User: The target is bacterial small ribosomal subunit protein uS19: MAEKEIFVEPKLLKRITNMNEKGEKFLIKTWSRRSSVIQEMVGHTIAVYNGRIHVPVYVTRDMTGHKLGEFAPTRTFRGHGSKSKERSKAQK

The starting design is a 94-residue minibinder: SEEELEEEAKEFQRDRNELHEYVEAKDRKEALRVLRRMVRKYKNSKSEDLRAFLEMIAITVMIYFALLKRGLPLSAWFGLLEEKKKVYEEWVAQ

A model of the two together, with the target as the first chain:
Amino acid sequence: MAEKEIFVEPKLLKRITNMNEKGEKFLIKTWSRRSSVIQEMVGHTIAVYNGRIHVPVYVTRDMTGHKLGEFAPTRTFRGHGSKSKERSKAQK
Amino acid sequence: SEEELEEEAKEFQRDRNELHEYVEAKDRKEALRVLRRMVRKYKNSKSEDLRAFLEMIAITVMIYFALLKRGLPLSAWFGLLEEKKKVYEEWVAQ
């Protein structure tokens, strides 16, 4: 196990664990943007709330260690640094 | 019948597991081949839940491989959502 401090919302972890035990992987919705991607999530499709919609993410091994919220940004159209970062195209 | 829907769901899970093996291996060609087969098999399923899940799997797997092929970081994930939804709709229409 990595020594890094890893947070996974308990309800999310329970759902993933239950599905892994049953061998069934259904779509999982979560609001927990701060949860880390862990190995048990790999192969799941997790829809992560970004303030307006749940963004679907197919979790791959490459994603472990990242936060789920990294894949569901709250600023959707401008990218990072293309223009001024604010101006509020944010949806909420 | 409920038995037919349960059997379909189990078959879908087996196909999804096969798809995952190719995704893990980063084998784009085989992953997309399995994915297109799944779309053909299930796009007209009577299960709305299965059709929705199929769409999400297809779109998200296509995003992943597009990022790999284009050399884009995983953080570009969201920016490909609309593009791959359109590709999925084209696959269904075939």

How does it sit on the target?

Reply: The structures and binding outcomes here are all computational estimates, and none has been measured. The binder's third and fourth helices cover the target strand from Val55 to Tyr58, with binder Trp77 also reaching target Met63 and Phe71. On one side, the binder's first helix and Phe53 meet the target loop from Glu24 to Leu27. On the other, binder Glu24 and Lys26 form salt bridges with target Arg61 and Asp62, respectively. Each variant is compared with the reference, the best design so far.

User: What does Ile57→Leu do in the binder's third helix?

Reply: This variant ranks higher and becomes the reference. Isoleucine only grazes target Thr45, whereas leucine rests against target Tyr58. The two are equally large, so moving the branch farther from the backbone probably improves the fit to the aromatic ring.

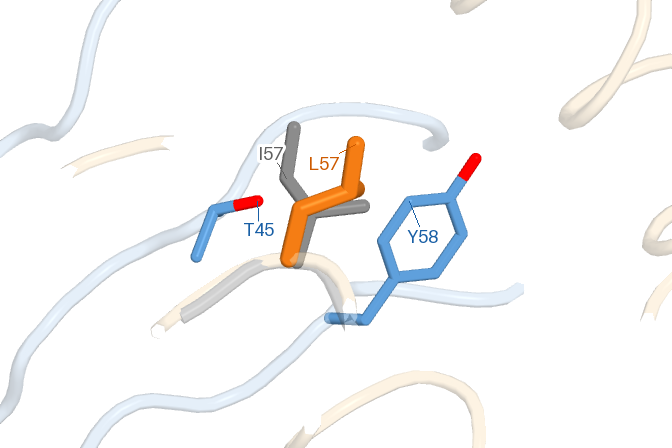
Ile57→Leu is shown with the old side chain in gray, the new one in orange, and target Thr45 and Tyr58 in blue. In every panel, a dashed line is a polar contact in that particular model; the description keeps to bonds found in a majority of the models.

User: And Tyr64→Asn, farther along that helix?

Reply: Predicted affinity decreases sharply, so Tyr64 stays. The tyrosine lies against target Thr60 and Asp62 and hydrogen-bonds to the latter. Asparagine may be too short to do the same, though the variant has no reliable modelled placement in which to check.

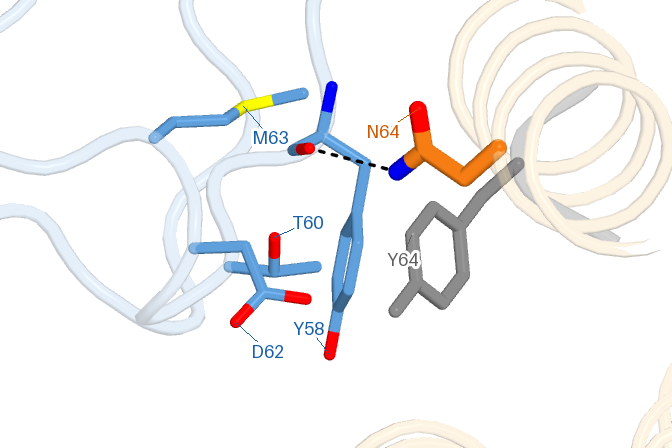
Tyr64→Asn is shown with target Tyr58, Thr60, Asp62 and Met63.

User: How does Asn17→Lys fare in the first helix?

Reply: It is superior by the score and is carried forward with Leu57. Asparagine has no lasting target contact, while the longer lysine hydrogen-bonds to the backbone of target Gly23, in a loop. Binder Arg16 gains a bond to that backbone too. These bonds may help, although the comparison does not establish them as the cause.

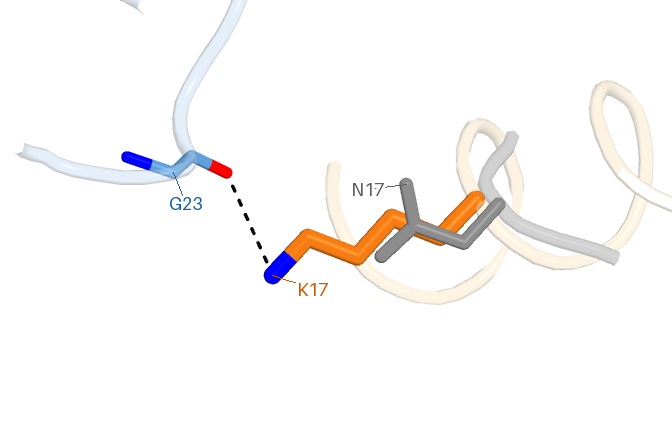
Asn17→Lys is shown beside target Gly23.

User: What happens with Tyr64→Asp?

Reply: The variant ranks far lower and is set aside. Tyrosine's contact with target Thr60 and hydrogen bond to target Asp62 give way to an uncertain binding arrangement. Aspartate could repel Asp62, but neutral asparagine also fares badly, so losing the long aromatic side chain is the likelier shared cause.

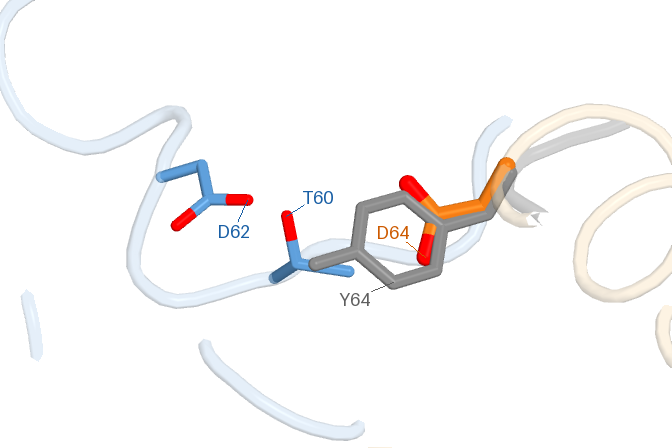
Tyr64→Asp is shown with target Thr60 and Asp62, with the variant laid onto the earlier design's pose.

User: What about Ala52→Glu in the third helix?

Reply: Predicted affinity increases, and Glu52 joins the reference. Alanine makes no consistent contact, but glutamate lies along target Leu27 and forms a salt bridge with target Lys29. It seems to suit both neighbours, offering a short carbon chain to the leucine and a negative tip to the lysine.

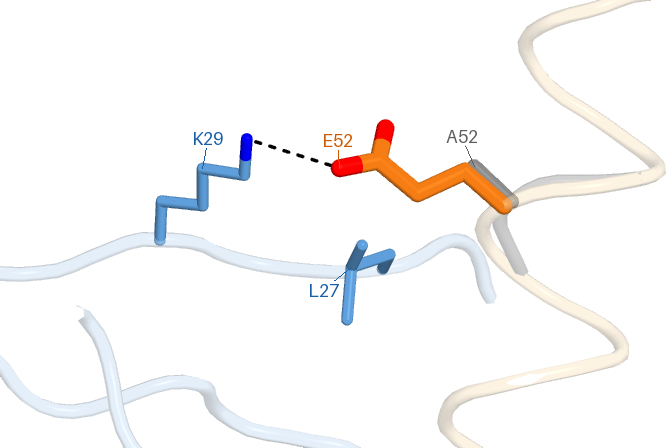
Ala52→Glu is shown with target Leu27 and Lys29.

User: Binder Arg16 sits near another positive charge, target Lys25. What does Arg16→Ser do?

Reply: It ranks lower, so arginine remains. Despite the like charges, arginine rests against Lys25, while serine has no steady partner. Elsewhere, binder His20 loses contact with target Val42, and binder Lys26 and Tyr64 lose their salt bridge and hydrogen bond to target Asp62. The long side chain may help seat the whole binder.

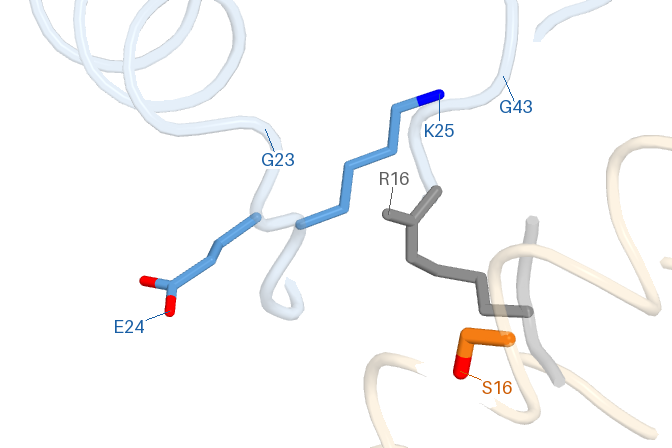
Arg16→Ser is shown with target Gly23, Glu24, Lys25 and Gly43.

User: How does Thr60→Trp in the binder's third helix compare?

Reply: It is far inferior by the score and is not kept. Threonine fits against target Pro56, Val57 and Tyr58, whereas the tryptophan variant cannot be placed with confidence. There is probably too little room against this strand for a double ring.

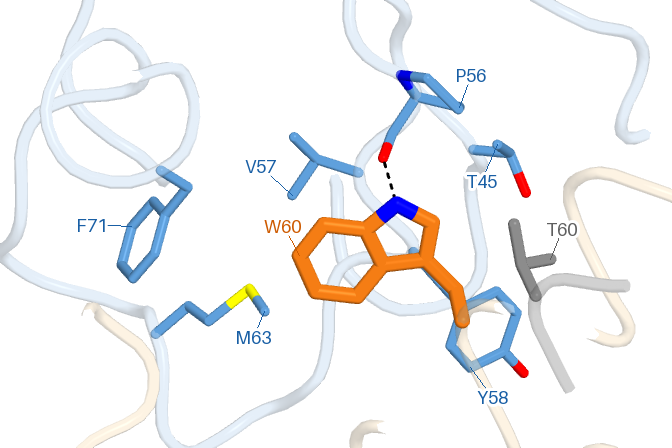
Binder Thr60→Trp is shown with target Thr45, Pro56, Val57, Tyr58, Met63 and Phe71.

User: And Gln13→Phe in the first helix?

Reply: Predicted affinity decreases, and Gln13 stays. Glutamine touches target Glu24 and hydrogen-bonds to the backbone of target Lys25. Phenylalanine spreads over target Glu24, Lys25 and Phe26 but cannot make that bond, and binder Lys17 loses its bond to target Gly23. Binder Arg16 leaves the charge of Lys25 and bonds to target Thr45 and the Gly43 backbone. The new contacts apparently do not make up for the polar fit to this loop.

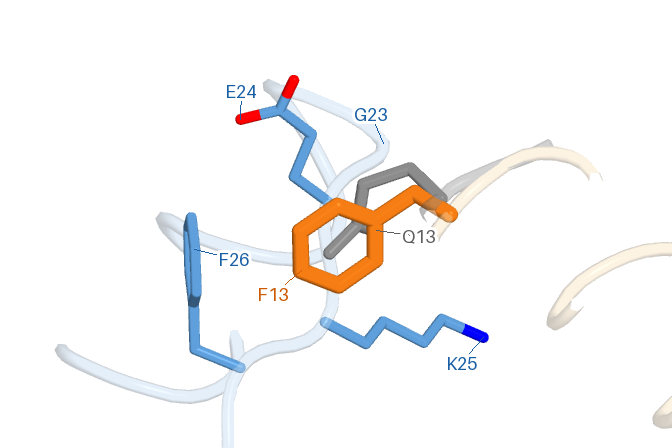
Gln13→Phe is shown with target Gly23, Glu24, Lys25 and Phe26.

User: What does Phe53→Tyr do in the third helix?

Reply: The variant ranks about the same, leaving the reference unchanged. Either ring lies against target Lys25, Phe26 and Leu27, so the added hydroxyl seems to be tolerated without contributing anything.

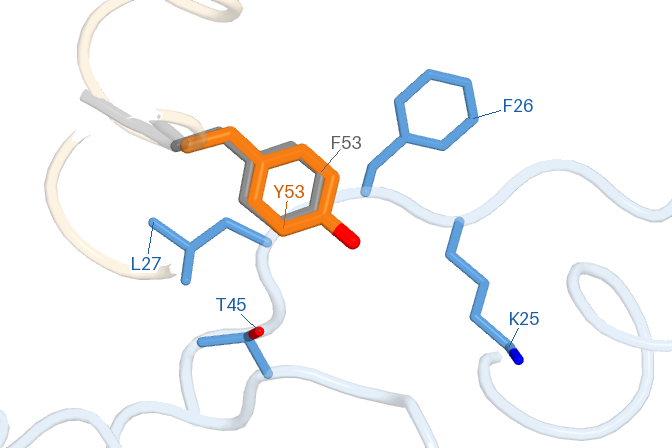
Phe53→Tyr is shown with target Lys25, Phe26, Leu27 and Thr45.

User: In the fourth helix, what about Trp77→Met?

Reply: That substitution is inferior by the score and is dropped. Tryptophan hydrogen-bonds to the backbone of target Pro56 and contacts target Val57, Tyr58, Met63 and Phe71. Methionine keeps only Met63 and Phe71. A slim, flexible chain seems unable to span from these residues to the strand as a broad ring does.

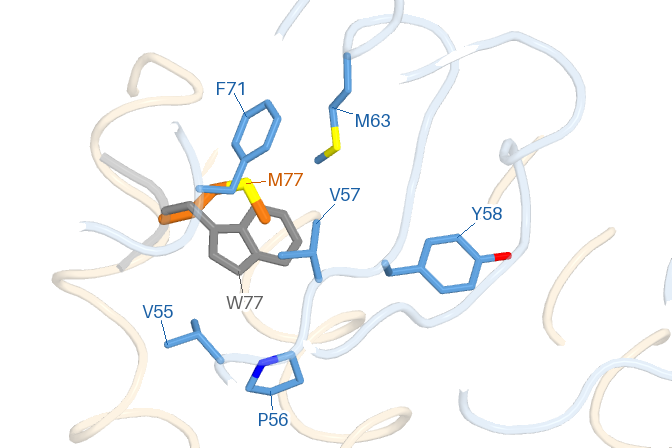
Trp77→Met is shown with target Val55 through Tyr58, Met63 and Phe71.

User: How does Val61→Ala fare in the third helix?

Reply: Predicted affinity is essentially unchanged, and Val61 is retained. Valine sits against target Tyr58, which alanine only brushes, while binder Tyr64 gains contact with target Asp62. Other binder residues still surround Tyr58, which may explain the tolerance.

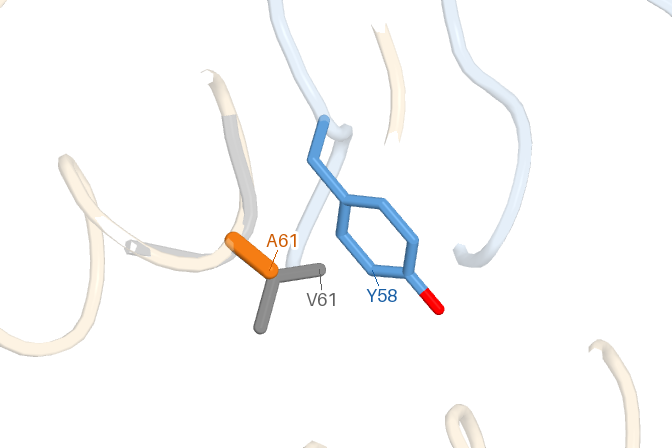
Val61→Ala is shown beside target Tyr58.

User: And Phe78→Tyr in the fourth helix?

Reply: The two are about level by the score, so Phe78 stays. Both rings contact target Val55 and Pro73, and the hydroxyl gains no hydrogen bond to the target.

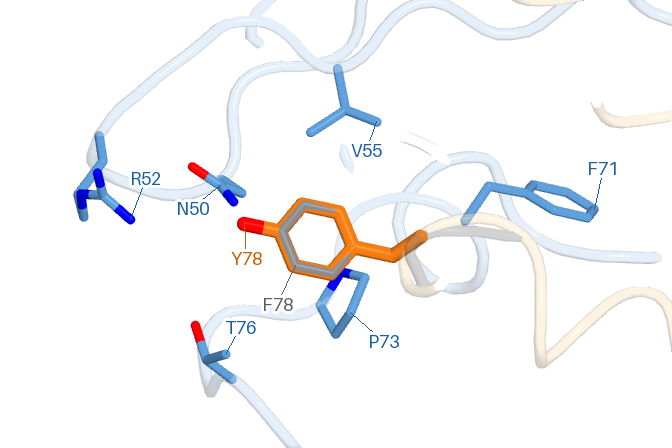
Phe78→Tyr is shown with target residues including Val55 and Pro73, with the old binder laid onto the new pose.

User: What happens with Trp77→Phe?

Reply: It ranks alongside the reference, which keeps tryptophan. Phenylalanine gives up the hydrogen bond to target Pro56 and the contact with target Tyr58, yet lies against target Pro56, Val57, Met63 and Phe71. Binder Thr60 gains hydrogen bonds to the backbone of target Pro56 and Tyr58, binder Leu74 reaches target His66, and binder His20 leaves target Val42. Set beside methionine, this suggests that an aromatic ring reaching the strand matters more than tryptophan's own hydrogen bond.

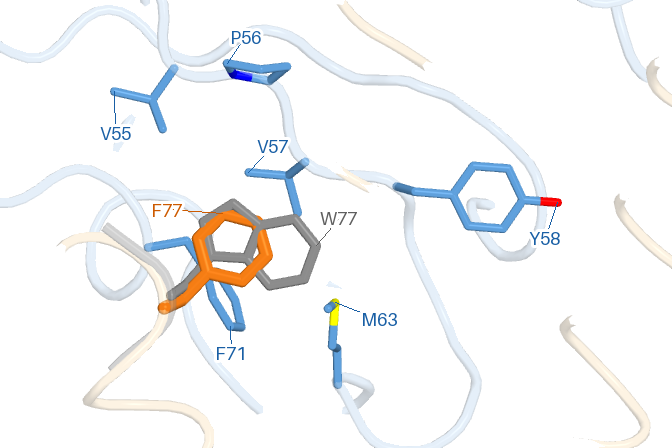
Trp77→Phe is shown with target Val55 through Tyr58, Met63 and Phe71.

User: What does Leu74→Val do in the same helix?

Reply: There is little change in predicted affinity, and Leu74 remains. Leucine contacts target Asp62 and Met63, while valine meets target His66 and Phe71 instead, and binder Trp77 loses touch with target Tyr58. One set of contacts appears to substitute for the other.

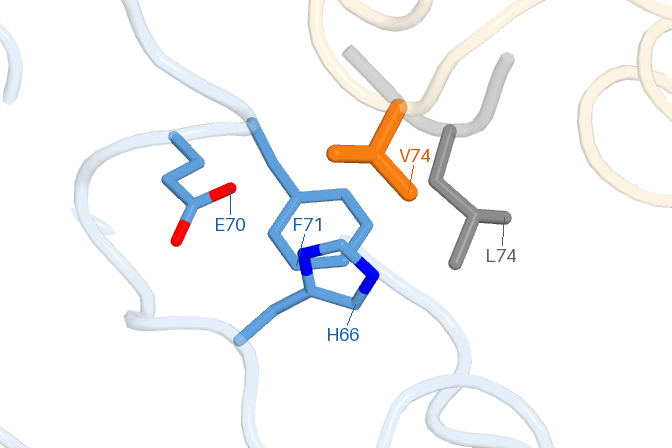
Leu74→Val is shown with target His66, Glu70 and Phe71, with the old binder laid onto the new pose.

User: How does Lys17→Ser compare in the first helix?

Reply: It ranks about the same, and the reference keeps lysine. Serine loses the bond to the backbone of target Gly23 and makes no stable contact in its place. That bond therefore looks dispensable, and the contacts do not explain why lysine outranks asparagine but only matches serine.

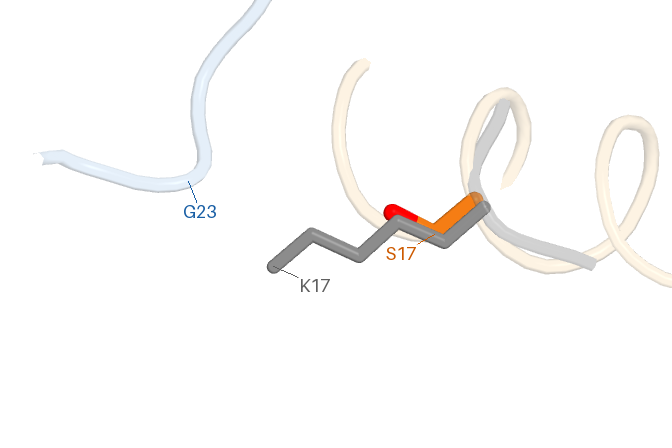
Lys17→Ser is shown beside target Gly23.

User: And Trp77→Ile?

Reply: This variant ranks lower and is not carried forward. Of tryptophan's target partners, isoleucine retains only Phe71. Binder Lys26 and Leu74 also lose their interactions with target Asp62. As with methionine, being hydrophobic seems insufficient when the side chain misses the strand.

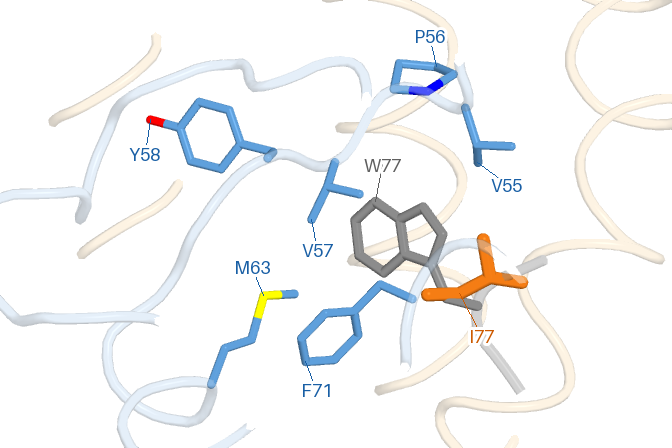
Trp77→Ile is shown with target Val55 through Tyr58, Met63 and Phe71.

User: What about Leu81→Glu in the fourth helix?

Reply: Predicted affinity decreases greatly, so Leu81 stays. Leucine rests against target Pro56, which glutamate hardly reaches. The likely cost is lost hydrophobic contact, together with a charge beside a nonpolar ring that cannot pair with it.

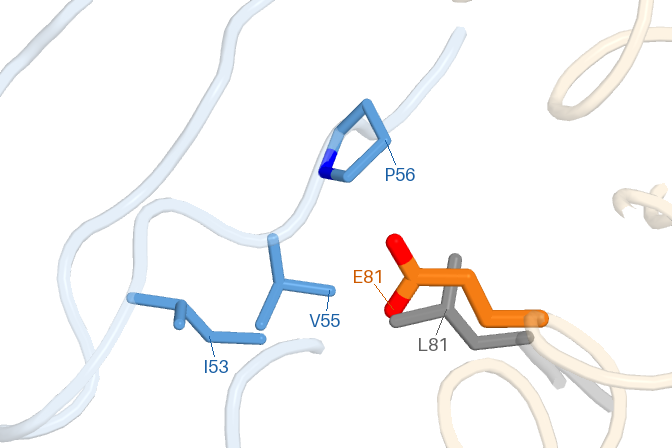
Leu81→Glu is shown with target Ile53, Val55 and Pro56.

User: How does Leu74→Pro fare?

Reply: By the score it is inferior, and the reference stands. Leucine's packing against target Asp62 and Met63 gives way to glancing contacts with those residues and target Phe71. Proline reaches less far and restricts the backbone, so it may be unable to find alternative packing as valine does.

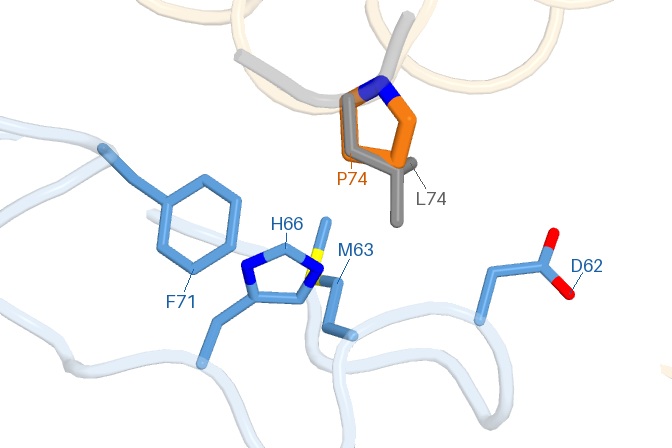
Leu74→Pro is shown with target Asp62, Met63, His66 and Phe71.

User: Which design is best overall?

Reply: The design carrying Asn17→Lys/Ala52→Glu/Ile57→Leu is best. It ranks far higher than the start, and its interface is predicted with confidence.

Its sequence is: SEEELEEEAKEFQRDRKELHEYVEAKDRKEALRVLRRMVRKYKNSKSEDLREFLEMLAITVMIYFALLKRGLPLSAWFGLLEEKKKVYEEWVAQ

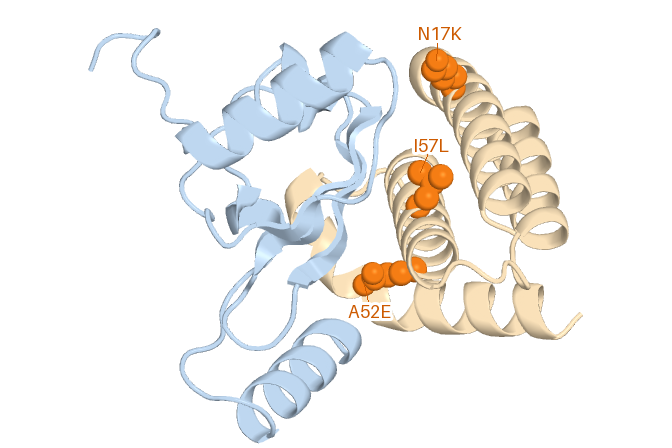
The whole final complex is shown with the target in pale blue, the binder in pale orange, and the side chains that differ from the start as orange spheres.

User: What does this target want from a binder?

Reply: The predictions favor close, largely hydrophobic coverage of the target strand from Val55 to Tyr58. On the binder, that means leucine at 57 against target Tyr58, leucine at 81 against target Pro56, and a compact residue such as threonine at 60. Position 77 does best with tryptophan or phenylalanine, linking the strand to target Met63 and Phe71.

Around that core, they favor side chains that combine reach with suitable polar ends: binder Tyr64 at target Asp62, binder Glu52 at target Lys29, and binder Gln13 and Arg16 at the target loop around Lys25. Lysine or serine serves at binder position 17, and the binder tolerates tyrosine at 53 or 78, alanine at 61 and valine at 74, each as a single substitution.

The choices predicted to weaken binding are short polar residues at 64, great bulk at 60 and a negative charge at 81. Less costly, but also disfavored, are methionine or isoleucine at 77, proline at 74, phenylalanine at 13 and serine at 16.